Student: The target is a glycosyl transferase family 28 C-terminal domain-containing protein from the Terrabacteria group.

Target sequence: MILVLLGTQNNSFHRLLEEVEKNIKNKTIQEEVIVQAGYTKFESKNMKIIDLMSKEELAEYQDKASLIITHGGVGSIISSIEKGKKVIAVPRKHEYGEHVNNHQIQIIKDFTDKGYIIGIENVEDLHDAIIKSKTFEPIKYQPNNSKMLKIIENFIENI

Starting nanobody, numbered sequentially: EVQLVESGGGLVQPGGSLRLSCAASGRISSIFAVGWFRQAPGQEREFVALIQWGGDITDYSDSAKGRFTISRDNAKNTVYLQMNSLKPEDTGVYFCAAVLQNGVRFDYWGQGTQVTVSS

Here is the predicted structure of the unmutated complex.
């Protein structure tokens, strides 16, 4: 199954779910899709929309996932790659009212450049990213305190 | 900077076979993977098969599994799609495309080769 993580931020990330829906309809995605929607409101017959997940529920879905599509939250990215999962990350952007700033773009770039994830900047690239993920072999994440502190610094994105 | 040229399309009867070729040239060391895509008239392009450029990992669409085989000849820088047990619904223009190691999009496309499955 494919797991989609929007996080629990108050701002909507409707654009990502619209793009996921397109990829289900065009059969690029043929697996079950489960969504941690947070505060994003979206109606679909093609996805299982869950507003909030417990920590335990989230971990269970992450363990079952064949692919994780996530917003650029450091917590969502780290918890997924620590489990050895394939991750596509899509940034929430200030210009769409999705975030207070554009720090997720840099977070995604940092993880992408290290080979941990497939980062995209534009939701339209999700189709090609899903296809690329089929042969993508992520570099094994090694939790290092100094590197983690720099990434966590970016996670404090509202300060 | 990367060029792709398809060949091997044609007319074949249902149940027949074809082998498509995709010859790569230019900056081929930057290629991450090569895929085959197809497009029937009035339909969107759909994924068929994918092969790592520098390795052996492959993947197939549900419609291709068990009938099609993607392979690569490193000496010729050529990717093949062996299509067996062809059906009328396999009719369309077949494109090869490349995604680079530092990219996410399939930015490099061949011209396409027509495959027609008809009695």
């Amino acid at each position: 199954m494919i797991l989609v993580l929007l996080g629990t931020q108050n701002n909507s990330f409707h654009r990502l779910l619209e793009e996921v829906e397109k990829n289900i309809k065009n059969k690029t995605i043929q697996e079950e899709v489960i969504v941690q929607a947070g505060y994003t409101k979206f109606e679909s017959k093609n996805m299982k929309i869950i507003d909030l997940m417990s920590k335990e529920e989230l971990a269970e879905y992450q363990d079952k996932a064949s692919l994780i599509i996530t917003h650029g939250g450091v917590g969502s990215i780290i918890s997924s790659i620590e489990k050895g999962k394939k991750v596509i990350a899509v940034p929430r952007k200030h210009e769409y009212g999705e975030h207070v700033n554009n720090h997720q773009i840099q977070i995604i770039k940092d993880f992408t450049d290290k080979g941990y994830i497939i980062g995209i900047e534009n939701v339209e690239d999700l189709h090609d990213a899903i296809i690329k993920s089929k042969t993508f072999e992520p570099i094994k994440y090694q939790p290092n305190n100094s590197k983690m502190l720099k990434i966590i610094e970016n996670f404090i994105e509202n300060i | 900077e990367v060029q792709l040229v398809e060949s091997g399309g044609g007319l074949v009867q249902p149940g027949g076979s074809l082998r498509l070729s995709c010859a790569a040239s230019g900056r081929i060391s930057s290629i991450f993977a090569v895929g085959w895509f197809r497009q029937a008239p009035g339909q969107e392009r759909e994924f068929v098969a994918l092969i790592q450029w520098g390795g052996d990992i492959t993947d197939y669409s549900d419609s291709a599994k068990g009938r099609f085989t993607i392979s690569r000849d490193n000496a010729k820088n050529t990717v093949y799609l062996q299509m067996n047990s062809l059906k009328p619904e396999d009719t369309g223009v077949y494109f090869c495309a490349a995604v680079l190691q530092n990219g996410v999009r399939f930015d490099y496309w061949g011209q396409g080769t027509q495959v027609t499955v008809s009695s």

Tutor: All the structures and binding outcomes we discuss come from computation, and none is a measurement.

Student: Does L50->M reduce the binder's predicted affinity for the target?

Tutor: Yes, it seems to decrease. L50, in the binder's CDR2, rests against the target's helical residues I131 and T135. Methionine is also hydrophobic, but its longer, unbranched chain may fit there less well. The variant has no reliable pose, so the starting design remains the baseline.

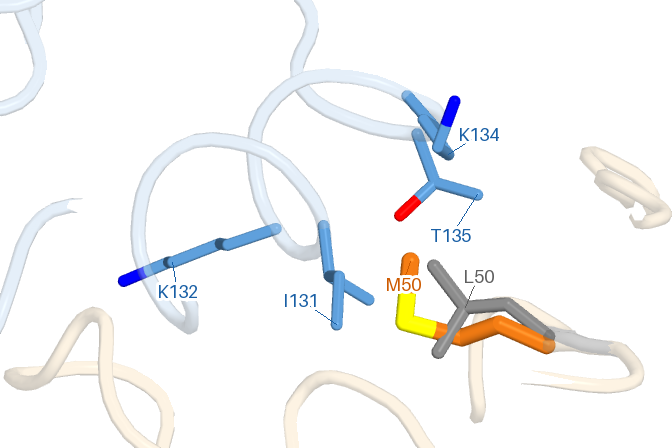
L50->M overlaid on the baseline pose near target I131, K134 and T135, with the old side chain gray, the new one orange and target residues blue. Dashes in these pictures mark polar contacts in a single prediction; the text follows the consensus of the predictions, so the two can differ.

Student: Is D59->E likely to strengthen binding?

Tutor: No, it probably weakens it. The binder's D59, also in CDR2, lies against target K134 and forms a salt bridge with it. Glutamate keeps the charge, yet the variant cannot be placed with confidence, which suggests that the extra length is a problem.

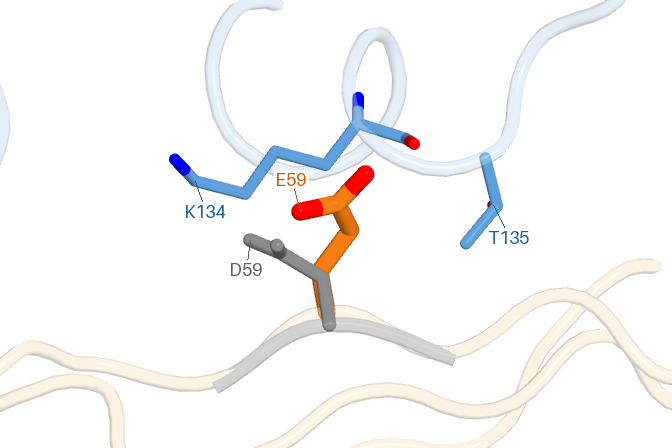
D59->E overlaid on the baseline pose, with target K134 and T135.

Student: Would you label the I57->Y variant a predicted gain, a loss or neutral?

Tutor: A loss. I57 in CDR2 touches the target's T135 and E137, where the helix gives way to a loop. A bulky aromatic ring may crowd that spot, though the pose is too uncertain to show it.

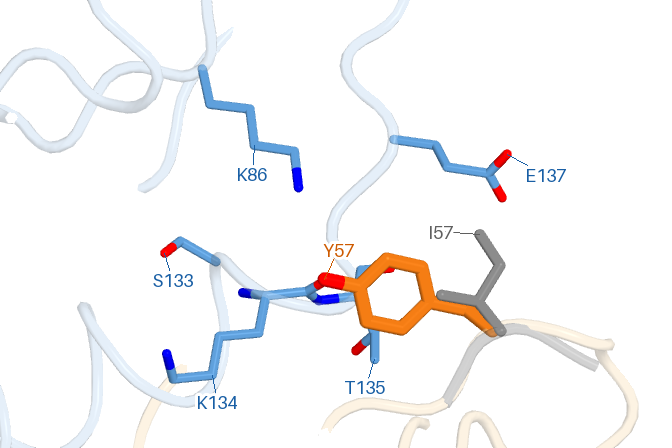
I57->Y overlaid on the baseline pose, with target K134, T135 and E137 among the residues drawn.

Student: Gain, loss or no change expected from I57->P?

Tutor: Loss. No dependable pose shows whether the contacts with target T135 and E137 survive. Proline restricts the backbone and lacks an amide hydrogen, so it might distort CDR2.

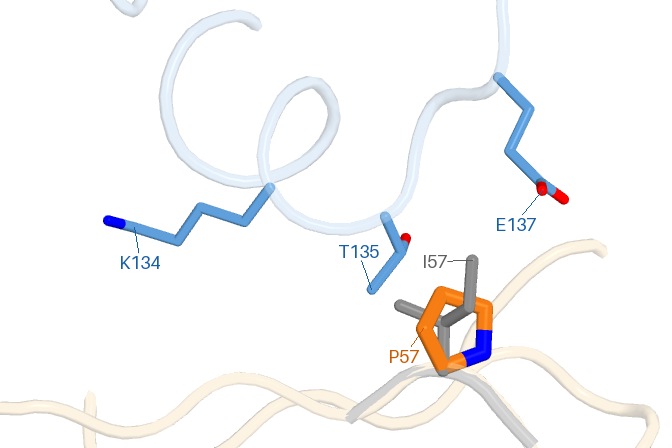
I57->P overlaid on the baseline pose, with target K134, T135 and E137.

Student: Is the interaction with the target likely to be reinforced by I57->S?

Tutor: Yes, likely reinforced, and this variant becomes the baseline. Serine still touches target T135 but no longer E137, and the binder's Q52 loses its hydrogen bonds to E137 and the T135 backbone. Those losses don't explain an improvement. A small polar residue may simply suit this spot better than a bulky or rigid one.

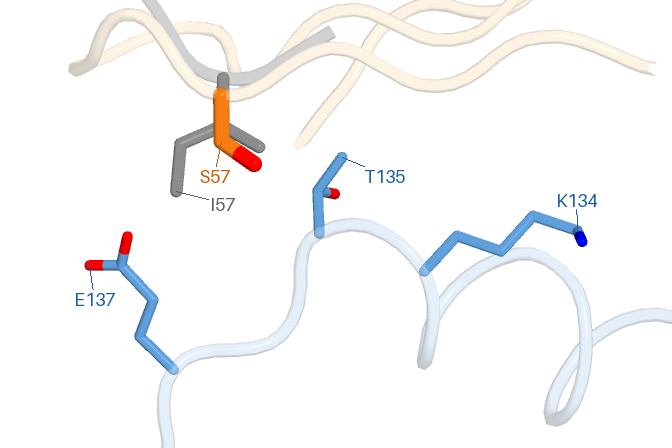
I57->S, with target K134, T135 and E137.

Student: Is predicted binding gained or reduced with F106->H?

Tutor: Reduced, and sharply. In CDR3, F106 lies against target D128 and I131 while its backbone hydrogen-bonds to D128. Histidine leaves no trustworthy pose; its smaller, more polar ring is probably a poor partner for the hydrophobic I131.

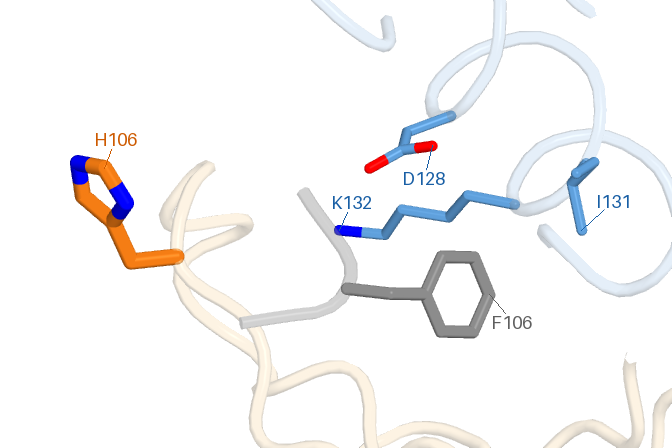
F106->H overlaid on the baseline pose, with target D128, I131 and K132.

Student: Does D59->W lower the modelled affinity?

Tutor: Yes, it seems to fall a long way, and the placement becomes uncertain. Tryptophan cannot make aspartate's salt bridge with target K134 and is far larger. Since glutamate keeps the charge and also fares worse, I suspect limited room.

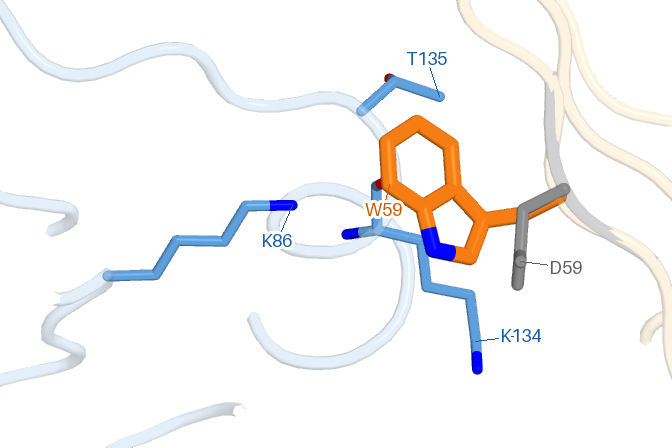
D59->W overlaid on the baseline pose, with target K86, K134 and T135.

Student: Is V104->S likely to strengthen binding?

Tutor: No, it probably weakens it greatly. V104 in CDR3 covers a hydrophobic patch formed by the target's I120, on a strand, and A129, on the helix. No convincing pose emerges with serine, which is presumably too small and polar to take over that job.

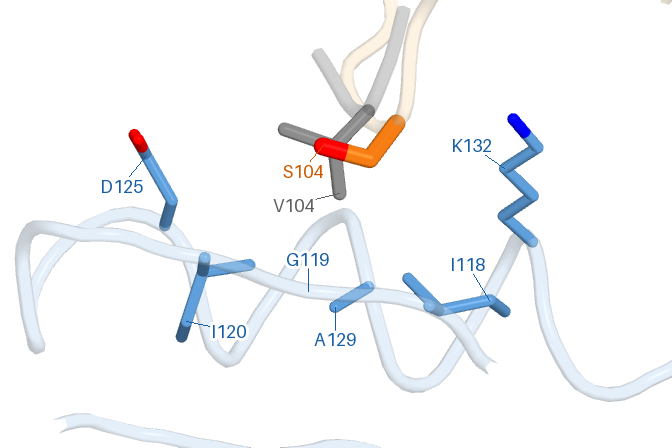
V104->S overlaid on the baseline pose, with target I120, D125 and A129 among the residues drawn.

Student: How would you label the prediction for F32->V: gain, loss or neutral?

Tutor: A large loss. The ring of F32, in CDR1, sits against target K132, T135 and F136. Valine is shorter and has no flat face, so it may fail to reach them, but the variant's position is unresolved.

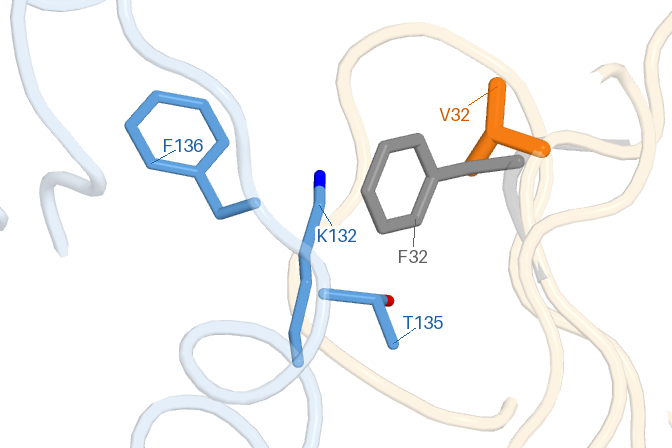
F32->V overlaid on the baseline pose, with target K132, T135 and F136.

Student: Gain, loss or no change predicted from G103->D?

Tutor: A heavy loss, with no reliable pose. The backbone of G103 in CDR3 hydrogen-bonds to target K132. An acid might seem a good match for that lysine, but aspartate could disturb the loop or be repelled by the target's D125 and D128 on the same helix. The old contact doesn't settle the cause.

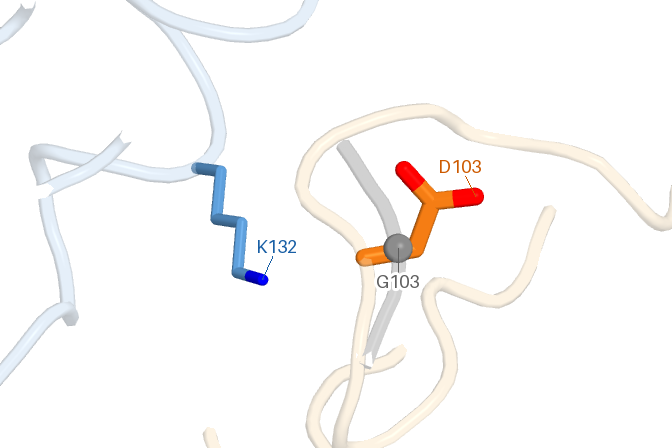
G103->D overlaid on the baseline pose, with target K132.

Student: Is F106->D likely to reinforce the interaction?

Tutor: No, it is likely to undermine it badly, and the pose is again doubtful. Aspartate removes the ring that covers target I131 and brings negative charge toward D128. Together with the histidine result, this suggests the position needs a large nonpolar side chain.

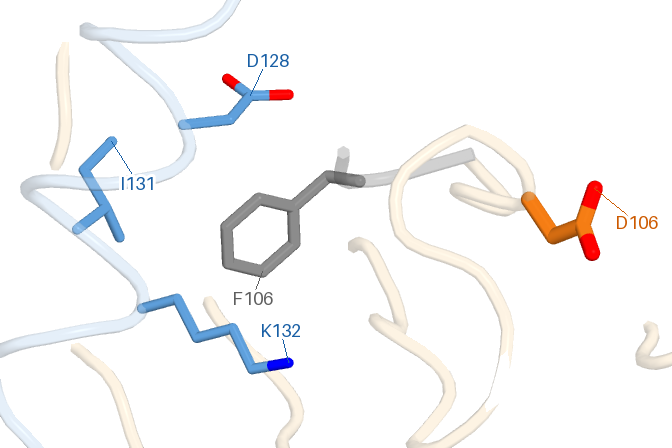
F106->D overlaid on the baseline pose, with target D128, I131 and K132.

Student: Is binding expected to be gained or reduced with F32->L?

Tutor: Greatly reduced. Leucine is closer to phenylalanine in size than valine is, yet it gives no credible pose against target K132, T135 and F136 either. Hydrophobicity alone seems insufficient, and a flat ring may matter.

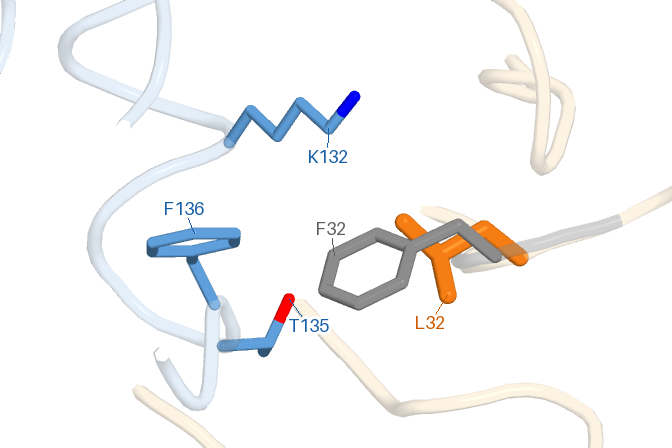
F32->L, with target K132, T135 and F136.

Student: Does R105->N reduce the predicted affinity?

Tutor: Yes, it seems to drop steeply. In this baseline, R105 in CDR3 leans on target D125, and in the starting design it also forms a salt bridge there. Asparagine plausibly lacks the reach and positive charge to suit that acid, although its pose is too unsure to tell.

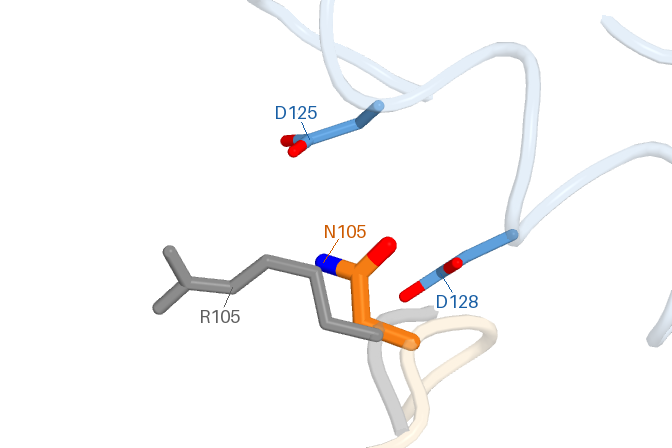
R105->N overlaid on the baseline pose, with target D125 and D128.

Student: Is L100->Y likely to make binding stronger?

Tutor: No, probably much weaker, with no well-defined pose. L100 in CDR3 only grazes target K132, so its contacts don't account for so large an effect. Tyrosine might alter the shape of the loop.

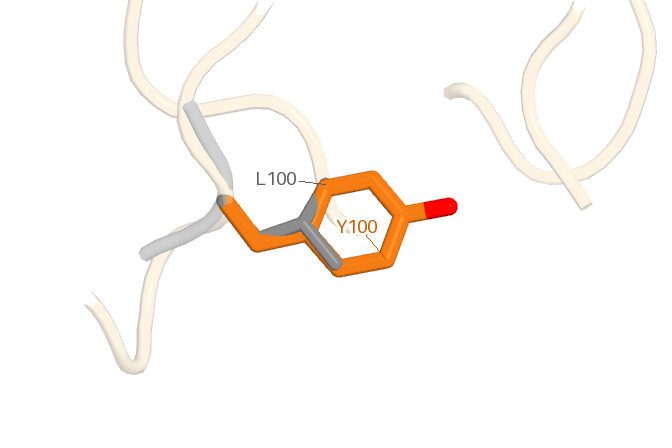
L100->Y overlaid on the baseline pose, with no target residue close enough to be drawn.

Student: Is the F32->H variant modelled as a gain, a loss or neutral?

Tutor: A large gain, and it becomes the baseline. Histidine stays against target K132 and T135, gives up F136 and adds a hydrogen bond to T135. Elsewhere in the binder, Q52 now touches T135 and the L100 backbone hydrogen-bonds to K132, while F47 loses touch with K134. Histidine probably does well because it keeps the flat ring that valine and leucine lack and adds a polar partner for the threonine.

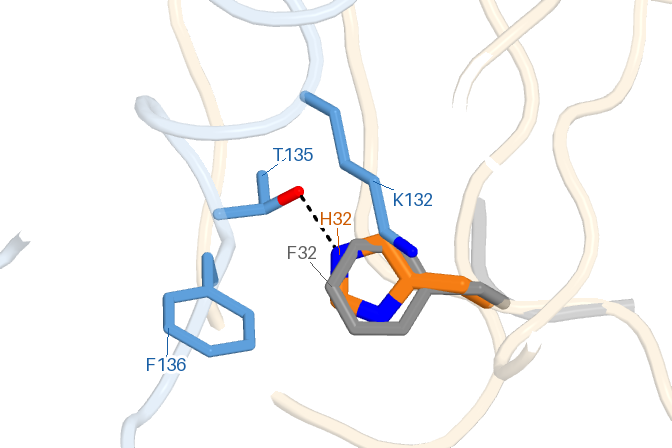
F32->H, with target K132, T135 and F136.

Student: Gain, loss or no change expected from L50->I?

Tutor: Gain, so it is carried into the baseline. Isoleucine keeps leucine's contacts with target I131 and T135 and also meets K134, as does the binder's framework residue F47 once more. Branching close to the backbone may fit this helix face better than leucine's shape or methionine's long chain.

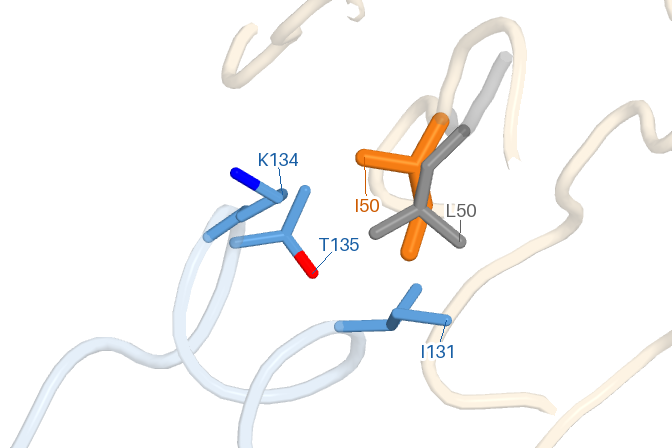
L50->I, with target I131, K134 and T135.

Student: Is the interaction likely to be reinforced by D59->S?

Tutor: No, it is likely left about as it is, and the baseline keeps D59. Serine still touches target K134 but gives up the salt bridge, so the charge appears dispensable in this design. The poorer results with glutamate and tryptophan, on earlier baselines, fit a preference for short side chains.

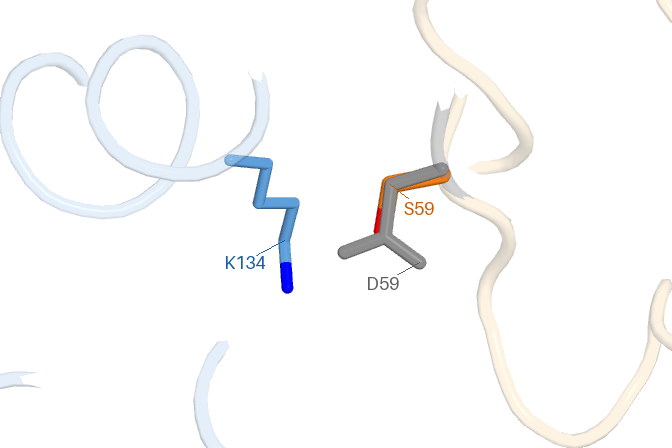
D59->S, with target K134.

Student: Is predicted binding gained or reduced with G103->K?

Tutor: Neither; it's essentially unchanged, and the baseline keeps G103. The backbone hydrogen bond to target K132 persists, and the binder's V104 picks up a contact with D128. There is evidently room for a side chain, so aspartate's poor result on an earlier baseline may reflect its charge or particular shape.

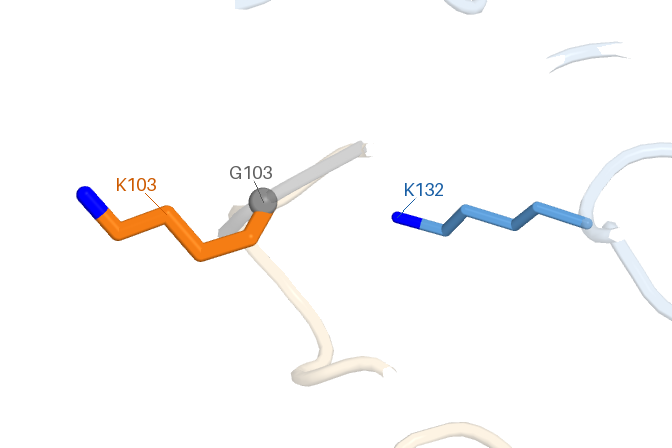
G103->K, with target K132.

Student: Which design is the best overall?

Tutor: The one combining I57->S, F32->H and L50->I. It is predicted to bind far better than the starting design, with a confidently modelled interface.

Its sequence is: EVQLVESGGGLVQPGGSLRLSCAASGRISSIHAVGWFRQAPGQEREFVAIIQWGGDSTDYSDSAKGRFTISRDNAKNTVYLQMNSLKPEDTGVYFCAAVLQNGVRFDYWGQGTQVTVSS

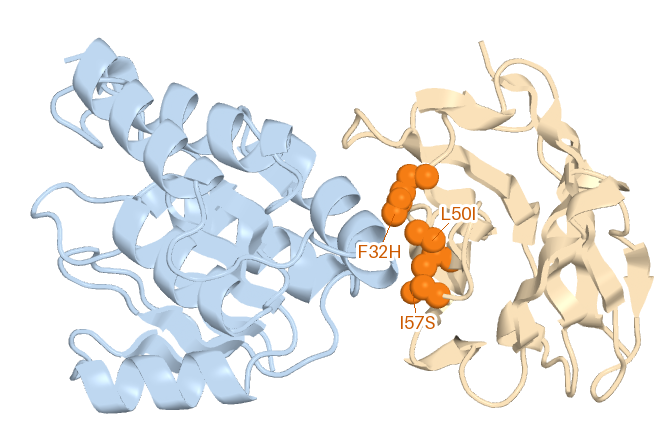
The whole final complex, with the target pale blue, the binder pale orange and the side chains that differ from the start as orange spheres.

Student: What does this target want from a binder?

Tutor: The predictions favor covering the target's helical face from D125 to T135. Binder position 32 does best with a ring that can hydrogen-bond to T135, and position 50 with isoleucine against I131, K134 and T135. Framework residues F37 and F47 also cover I131, though neither is varied here.

In CDR3, the predictions favor hydrophobic V104 against target I120 and A129, F106 against I131, and the long, positive R105 at D125. The backbone of binder residues 100, 101 and 103 hydrogen-bonds to target K132, so the loop's shape probably matters too. In CDR2, they favor serine at 57 and a short side chain at 59, where the salt bridge seems optional.

They argue against valine or leucine at 32, methionine at 50, tyrosine or proline at 57, longer side chains at 59, tyrosine at 100, aspartate at 103, asparagine at 105, and polar replacements at 104 or 106.